# Tuning a minibinder against a bacterial DUF2185 protein

The target was a bacterial DUF2185 domain-containing protein.

Target sequence: MHSHQFDHWPFADAHNTASFSTTKVVREHLPVLMVSHDADGAWQFLDASTDEPGEALLVCMACMYERDQSLEQIADLPLGWSAWRQEVGGTWERFENPPEDDDEDADSTD

Starting binder sequence: SNIERKNMIIITIGGKNYFIEAEQEGRIVLLYITNLDSKKRKREKLRVTIIGIEDPGDNALEKIARMGLKFFRLKKRLAR

In silico complex, binder last:
Amino acid sequence: MHSHQFDHWPFADAHNTASFSTTKVVREHLPVLMVSHDADGAWQFLDASTDEPGEALLVCMACMYERDQSLEQIADLPLGWSAWRQEVGGTWERFENPPEDDDEDADSTD
Amino acid sequence: SNIERKNMIIITIGGKNYFIEAEQEGRIVLLYITNLDSKKRKREKLRVTIIGIEDPGDNALEKIARMGLKFFRLKKRLAR
Repeated sequence: MHSHQFDHWPFADAHNTASFSTTKVVREHLPVLMVSHDADGAWQFLDASTDEPGEALLVCMACMYERDQSLEQIADLPLGWSAWRQEVGGTWERFENPPEDDDEDADSTD
Repeated sequence: SNIERKNMIIITIGGKNYFIEAEQEGRIVLLYITNLDSKKRKREKLRVTIIGIEDPGDNALEKIARMGLKFFRLKKRLAR
């Protein structure tokens, strides 16, 4: 049983809402540097690794906020938006997620 | 031997159709992902581990598959 108590819960979502993270953040304790609030309402909390993102974990949002309360700074991130920062304590840069219809698998020349 | 839940779903994202077979055993969900719009239709595996959330029930396998598919697509982009 997970019981989380906060003086302040900054997200519109219920604190037991499932969110997505990785073993890099949750188990290896790398900082959350990249956050996505997807168009379907899902949240992702990532360390912004550029080579290996670790393994997928499904965790509650309260678990992520307990780990890093500075996430309140982007709790108002609109649907379909992402936020990135270079380091903990740095300024978040917000940007709209790129369009979903792209050719990310189109490097095939066969 | 002890797959507790299975589901098969089609999810459209990025203009592509993915067939996903989800198998849950305890806190482990294995996703087998096939891009139906690709020529090779390679079936690839992704493991999702559930931490700190009570048993999500049958409806949650679709949510887990959808979230896992987004991670799978991220891994593909990073590998380029």

Every structure and binding effect described here was predicted by computation, and none was measured.

## Round 1: I13L

The binder's I13, on its first strand, rested against target E100. Swapping it for leucine had a negative predicted effect, so the starting sequence remained the working design.

Leucine only grazed E100, and binder R73 lost its salt bridge to that same glutamate. Contacts gained elsewhere, with target Q44 and A56, apparently did not compensate.

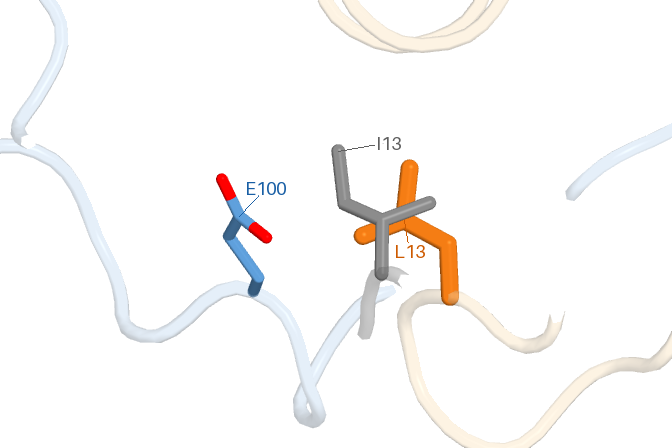
I13L beside target E100, with the old side chain in gray, the new one in orange and the target in blue. The close-ups each come from a single predicted structure, whose polar contacts are dashed; the discussion ignores those that don't recur across predictions.

## Round 2: T49Y/G52I

Binder T49, on the fourth strand, formed backbone hydrogen bonds with target A56 and L58 and leaned on L57. In the following loop, binder G52 brushed target H2. The predicted effect of swapping both was strongly negative, and they were dropped.

The binder could no longer be placed reliably on the target. Extra bulk may have obstructed the pairing of the two backbones, though either swap could have been responsible.

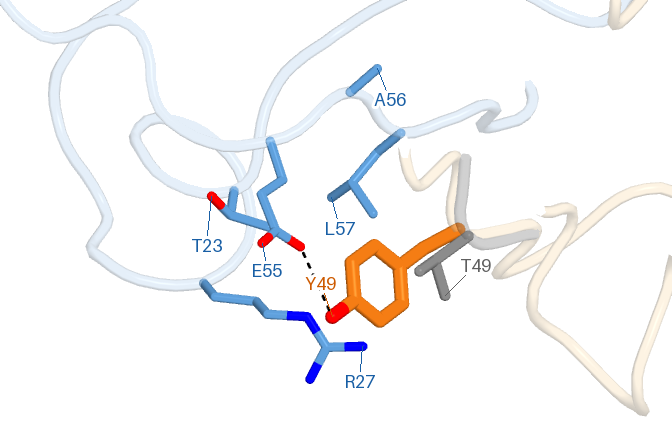
T49Y with target T23, R27, E55, A56 and L57.

## Round 3: I53P/F71R

The binder's loop residue I53 lay against target A18, L58, V59 and C60, while F71, on its helix, met target F20, T22 and A56. This pair had a large negative predicted effect and was discarded.

No dependable binding arrangement emerged. Arginine would bring a charge to a mostly nonpolar patch and proline would restrict the loop, so both were plausible causes.

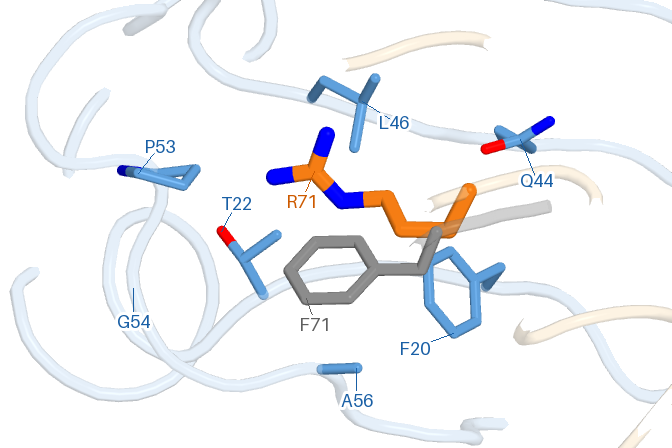
F71R among target residues including F20, T22, L46 and A56.

## Round 4: G68A/F71K

Both swaps fell in the binder's helix, where G68 skimmed target F20 and F71 covered target F20, T22 and A56. The predicted effect was sharply negative, leaving the working design as it was.

The model found no convincing complex. Lysine probably made a poor substitute for a flat, nonpolar ring, and alanine's added methyl group might have crowded F20.

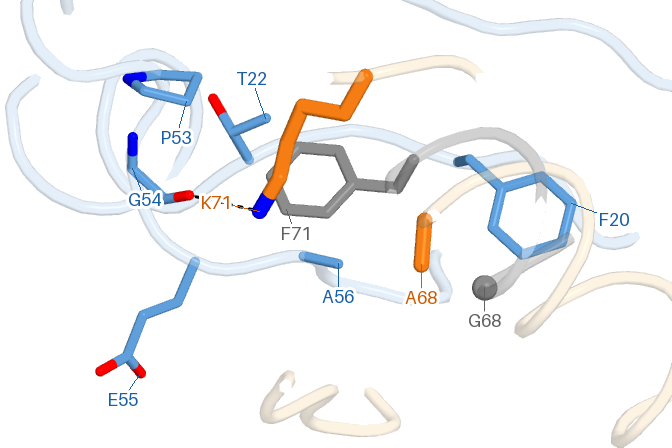
G68A/F71K near target F20, T22 and P53 through A56.

## Round 5: I13A/Y18F/K63P/I64F

Binder I13 touched target E100, and I64 in the helix touched target L58. Binder Y18, on the second strand, and K63, in the helix, had no lasting target partners. Together the swaps produced a strongly negative predicted effect, and none was kept.

The binder's position became uncertain. Proline tends to disrupt helices, and phenylalanine might have been too large beside L58, but the damage could not be traced to one swap.

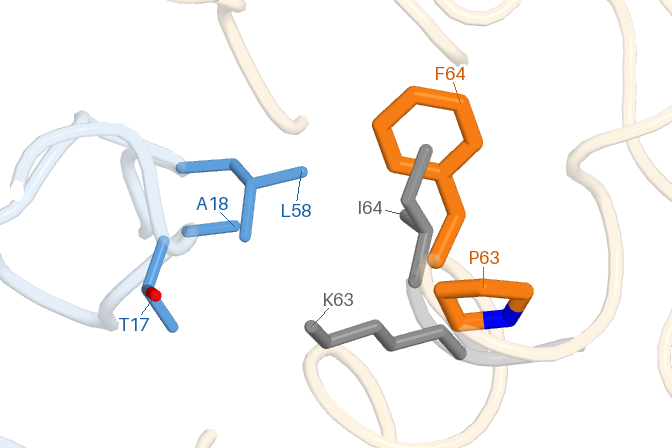
K63P/I64F with target T17, A18 and L58.

## Round 6: M67R/K70R

On the binder's helix, M67 sat against target S19, F20 and L58, and K70 formed a salt bridge with target D40. With arginine at both positions, the predicted effect was positive, and this became the working design.

R67 hydrogen-bonded to the backbone of target A18 and lay against F20 and A42. R70 contacted target D38 and formed salt bridges with D40 and E100. Arginine's long stem and broad charged tip probably suited this border between nonpolar and acidic surfaces. The pair came out ahead even though binder K40 and R73 lost their salt bridges.

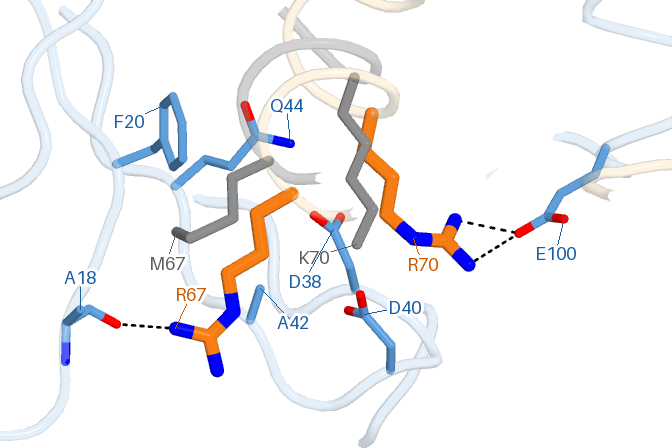
M67R/K70R with target residues including A18, F20, D38, D40 and E100.

## Round 7: I13L/D55N

Binder I13 still leaned on target E100, whereas D55, in the loop after the fourth strand, had no regular partner. The pair's predicted effect was positive, and both swaps were carried forward.

L13 kept the E100 contact, N55 met target N16, and binder D58 gained a hydrogen bond to the backbone of target A18. Removing a negative charge may have let the loop approach this acidic target. Since I13L alone had been unfavorable, D55N seemed the likelier contributor, although the working design had changed in between.

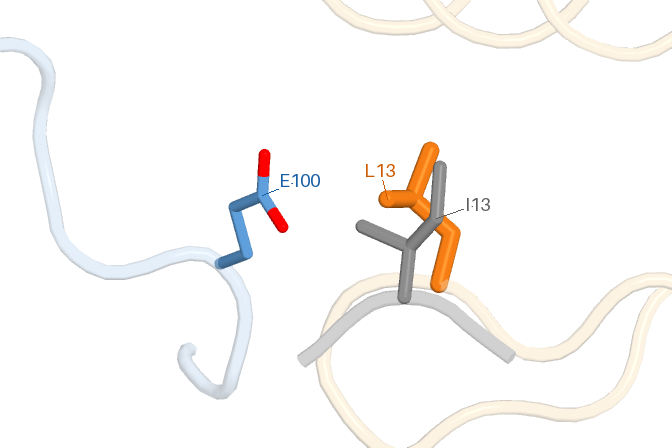
I13L next to target E100.

## Round 8: P56L

P56, in the same binder loop, did not consistently touch the target. Leucine there had a negative predicted effect and was set aside.

It reached target L58, but binder D58 lost its contact and hydrogen bond with target A18. In this version of the loop, proline's stiffness may have been worth more than an added nonpolar contact.

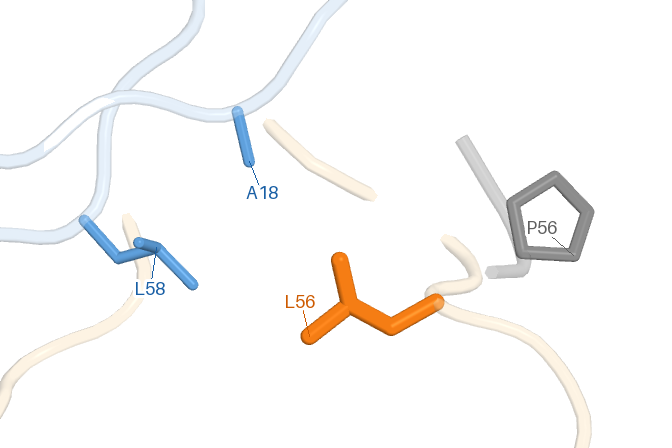
P56L with target A18 and L58.

## Round 9: G15E/F71V

The binder's loop residue G15 lightly touched target E100 and D101, and its F71 nestled against target F20, T22, L46 and A56. A large negative predicted effect ruled this pair out.

There was no trustworthy complex to inspect. Glutamate might have been repelled by the neighboring acids, and valine was probably too short to cover the surface that the ring had occupied.

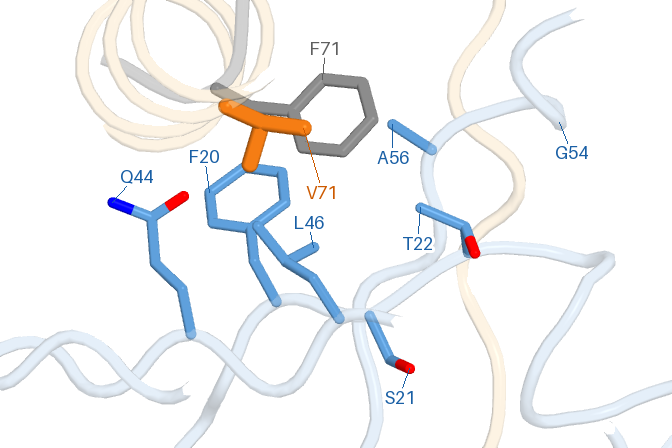
F71V among target residues including F20, T22, L46 and A56.

## Round 10: N55D/R70K

These swaps restored two starting residues. Binder N55 had been touching target N16, while R70 contacted target D38 and paired with D40 and E100. The predicted effect was strongly negative, so N55 and R70 stayed.

D55 let go of the target, binder D58 lost its hold on target A18, and K70 retained only the D40 salt bridge. Weakening the loop and helix contacts together likely accounted for the size of the drop.

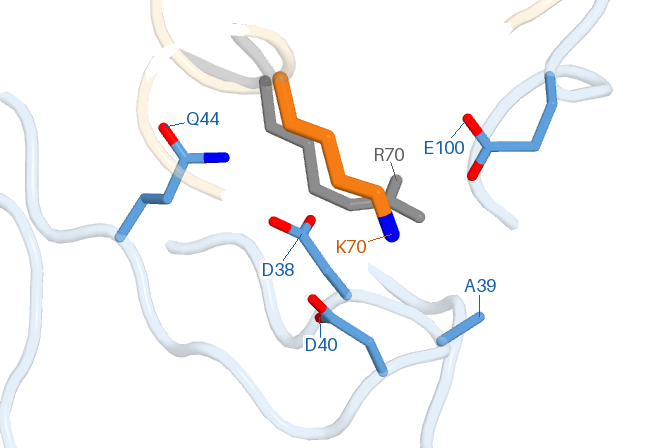
R70K with target D38, A39, D40, Q44 and E100.

## Round 11: I11V

Binder I11, on the first strand, had no persistent contact with the target. Shortening it to valine gave a positive predicted effect, and V11 joined the working design.

Valine did not engage the target either, and binder F71 lost contact with target L46. The contacts did not explain this gain.

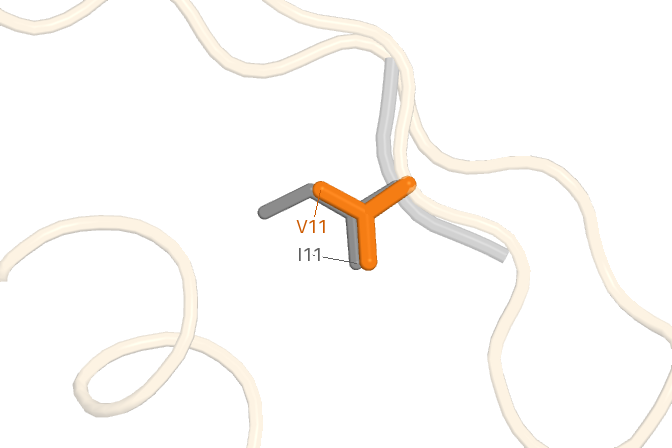
I11V, with no target residue close enough to be drawn.

## Round 12: R70E/R80S

Binder R70 faced the target's acidic D38, D40 and E100, while R80, at the binder's end, grazed target D102. The predicted effect was heavily negative, and neither swap survived.

E70 put a negative charge beside D38 and D40, replacing attraction with likely repulsion, and S80 found no steady partner. Binder G52 also lost a backbone hydrogen bond to target L58. Charge reversal was the natural suspect, although it was not tested alone.

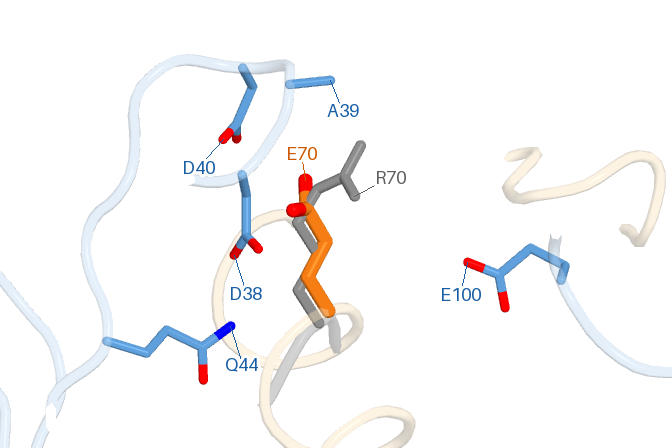
R70E with target D38, A39, D40, Q44 and E100.

## Round 13: R27K

The binder's loop residue R27 sat near another positive charge, which happened to be the target's own R27. Swapping it for lysine was about neutral in predicted effect, so the working design kept arginine.

K27 stayed clear of the target, and the binder shifted. Its L46 and R47 gained contacts around target G54, while its G52, N55 and D58 lost interactions. These changes, along with any relief from repulsion, may have canceled out.

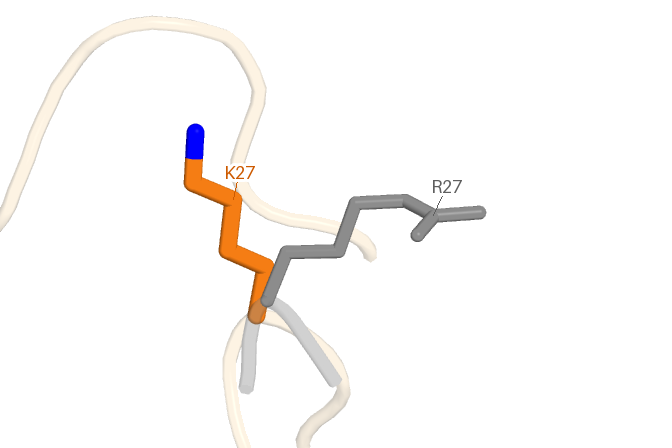
R27K, with no target residue near enough to appear.

## Round 14: K40R

K40, in a binder loop, rested against D110 at the target's end. Arginine made essentially no difference to predicted binding and was not adopted.

R40 formed a salt bridge with target D110 and also reached D107. The binder shifted as in the previous round, gaining strand contacts and losing loop contacts, apparently an even trade.

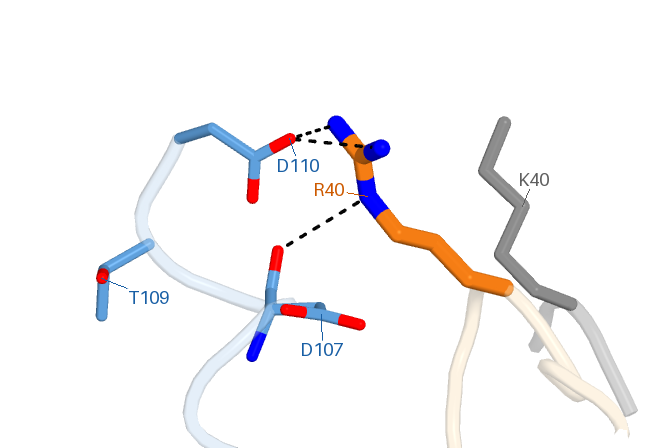
K40R with target D107, T109 and D110.

## Round 15: F71H/R80Y

Binder F71 now contacted target F20, T22, Q44 and A56, and binder R80 just reached target D102. The swaps were rejected after a strongly negative predicted effect.

H71 lost F20 and only skimmed the others, while Y80 brushed target T50. Several interactions of the binder's loop also disappeared. Histidine is smaller and more polar than phenylalanine, suggesting that a ring alone was insufficient, though R80Y may have shared the blame.

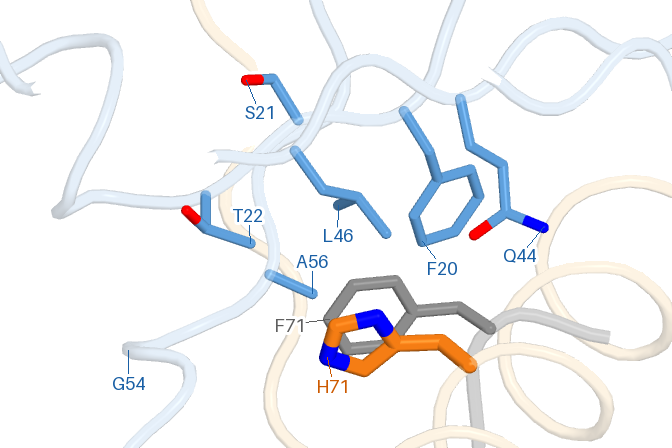
F71H among target residues including F20, T22, Q44 and A56.

## Round 16: N17D/R27K/E54P/P56L

Binder N17, on the second strand, and loop residue P56 lacked stable target contacts. Binder R27 lay near target R27, and loop residue E54 grazed target M1, H2 and N16. The combined predicted effect was positive, and all four swaps entered the working design.

P54 settled against target A18, L58, V59 and C60, and L56 joined it on A18 and L58. D17 and K27 stayed off the target. The fourth strand gained contacts with target G54 and E55, while binder G52 and D58 lost hydrogen bonds.

P56L had been unfavorable alone, so proline at 54 may have reshaped the loop to accommodate leucine. No single swap could be given the credit.

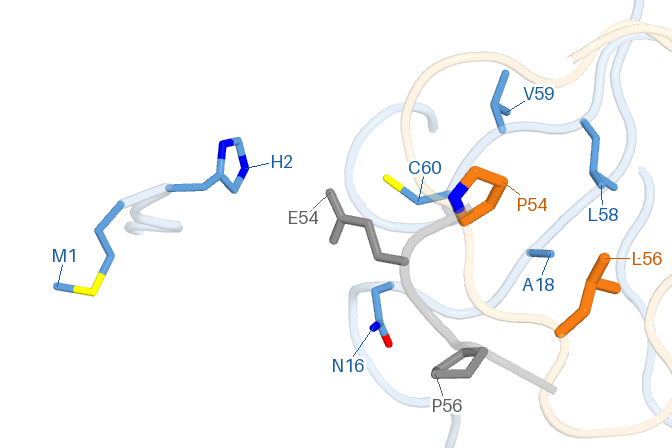
E54P/P56L with target residues including A18, L58, V59 and C60.

## Round 17: K39V/K40R

Of these neighboring binder loop residues, K39 had no consistent partner and K40 formed a salt bridge with target D110. The predicted effect was roughly neutral, and both lysines remained.

V39 made glancing contact with target S108, and R40 exchanged the salt bridge for a hydrogen bond to the D110 backbone. The target's acidic tail may have been too flexible to reward one arrangement over another.

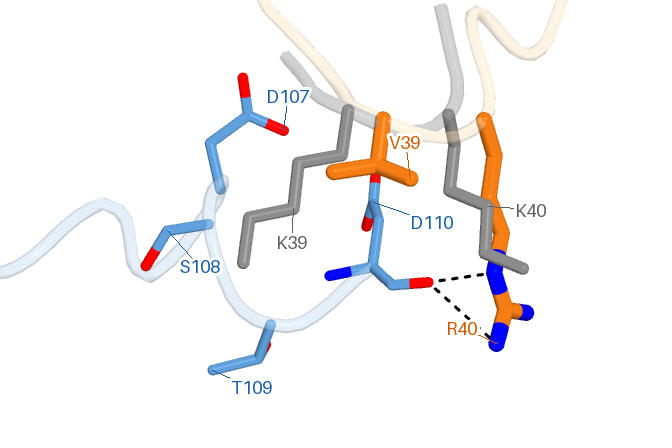
K39V/K40R with target D107 through D110.

## Round 18: L56R/F71Y

Binder L56 lay on target A18 and L58, and binder F71 on target F20, T22, L46, E55 and A56. Neither a positive nor a negative predicted effect stood out, so the working design was unchanged.

Y71 preserved those ring contacts and added a hydrogen bond to the E55 backbone. R56 disengaged and binder P54 lost target L58 through C60, while binder D58 regained target A18. Tyrosine appeared tolerable, and any benefit may have been offset in the loop.

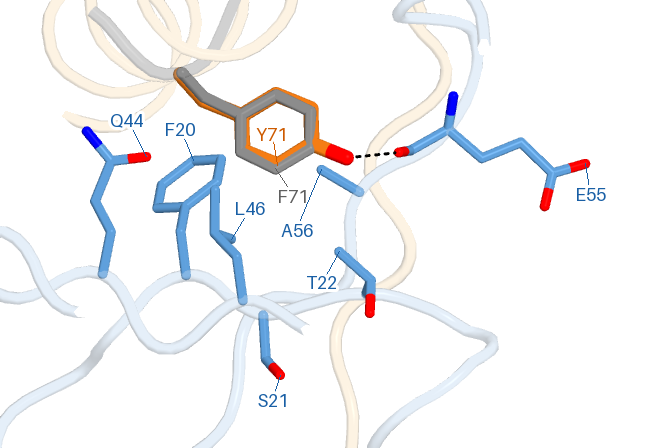
F71Y among target residues including F20, T22, L46, E55 and A56.

## Round 19: R70K

Binder R70 pressed against target D38 and D40, forming a salt bridge with the latter. On its own, lysine had a negative predicted effect, and arginine was retained.

K70 kept the salt bridge and the D38 contact but fitted less closely against D40. Binder R73 gained a salt bridge to target E100, while the fourth strand lost contacts with target G54 and E55. Since the charge was unchanged, arginine's reach and shape probably mattered.

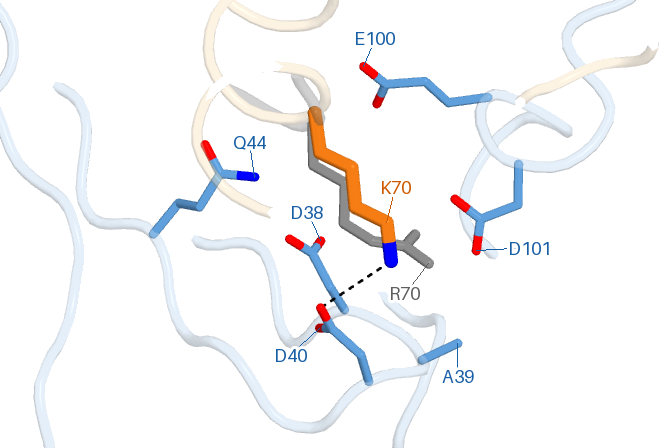
R70K with target residues including D38, D40 and E100.

## The final design

The best design overall came from round 16 and carried I11V/I13L/N17D/R27K/E54P/D55N/P56L/M67R/K70R. Relative to the start, the predicted effect was strongly positive, and the interface was modelled with confidence.

Final binder sequence: SNIERKNMIIVTLGGKDYFIEAEQEGKIVLLYITNLDSKKRKREKLRVTIIGIPNLGDNALEKIARRGLRFFRLKKRLAR

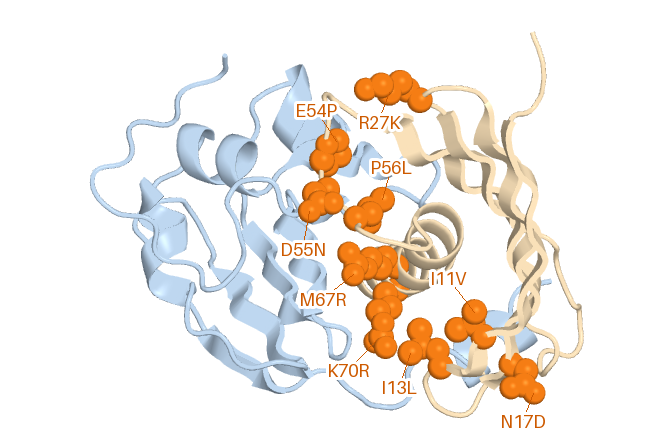
The whole final complex, with the target in pale blue, the binder in pale orange and side chains that differ from the start as orange spheres.

## What this target wants from a binder

The predictions favored a binder that paired a strand with the target's backbone. Binder R47, T49 and I51 hydrogen-bonded along target G54, A56 and L58, with binder V48, I50 and I64 adding nonpolar contacts at target F20 and L58. In the adjoining loop, the preferred combination was rigid P54, neutral N55 and nonpolar L56, covering target N16, A18 and L58 through C60. Loop choices seemed interdependent, since leucine at 56 was unfavorable when introduced alone.

On the binder's helix, the predictions favored a large aromatic side chain at 71, facing target F20, T22, L46 and A56. Phenylalanine served, and tyrosine appeared acceptable. Arginines were favored at 67 and 70, near target D40, and at 70 even lysine fell short. Changes facing the target's acidic tail offered no predicted gain.

The predictions argued against arginine, lysine, valine or histidine at binder position 71, an acid at 55 or 70, added bulk at 49 and 52, and proline within the helix. Each of these was tested alongside other swaps, so the warning was firmest at 71, where the same pattern recurred with different companions.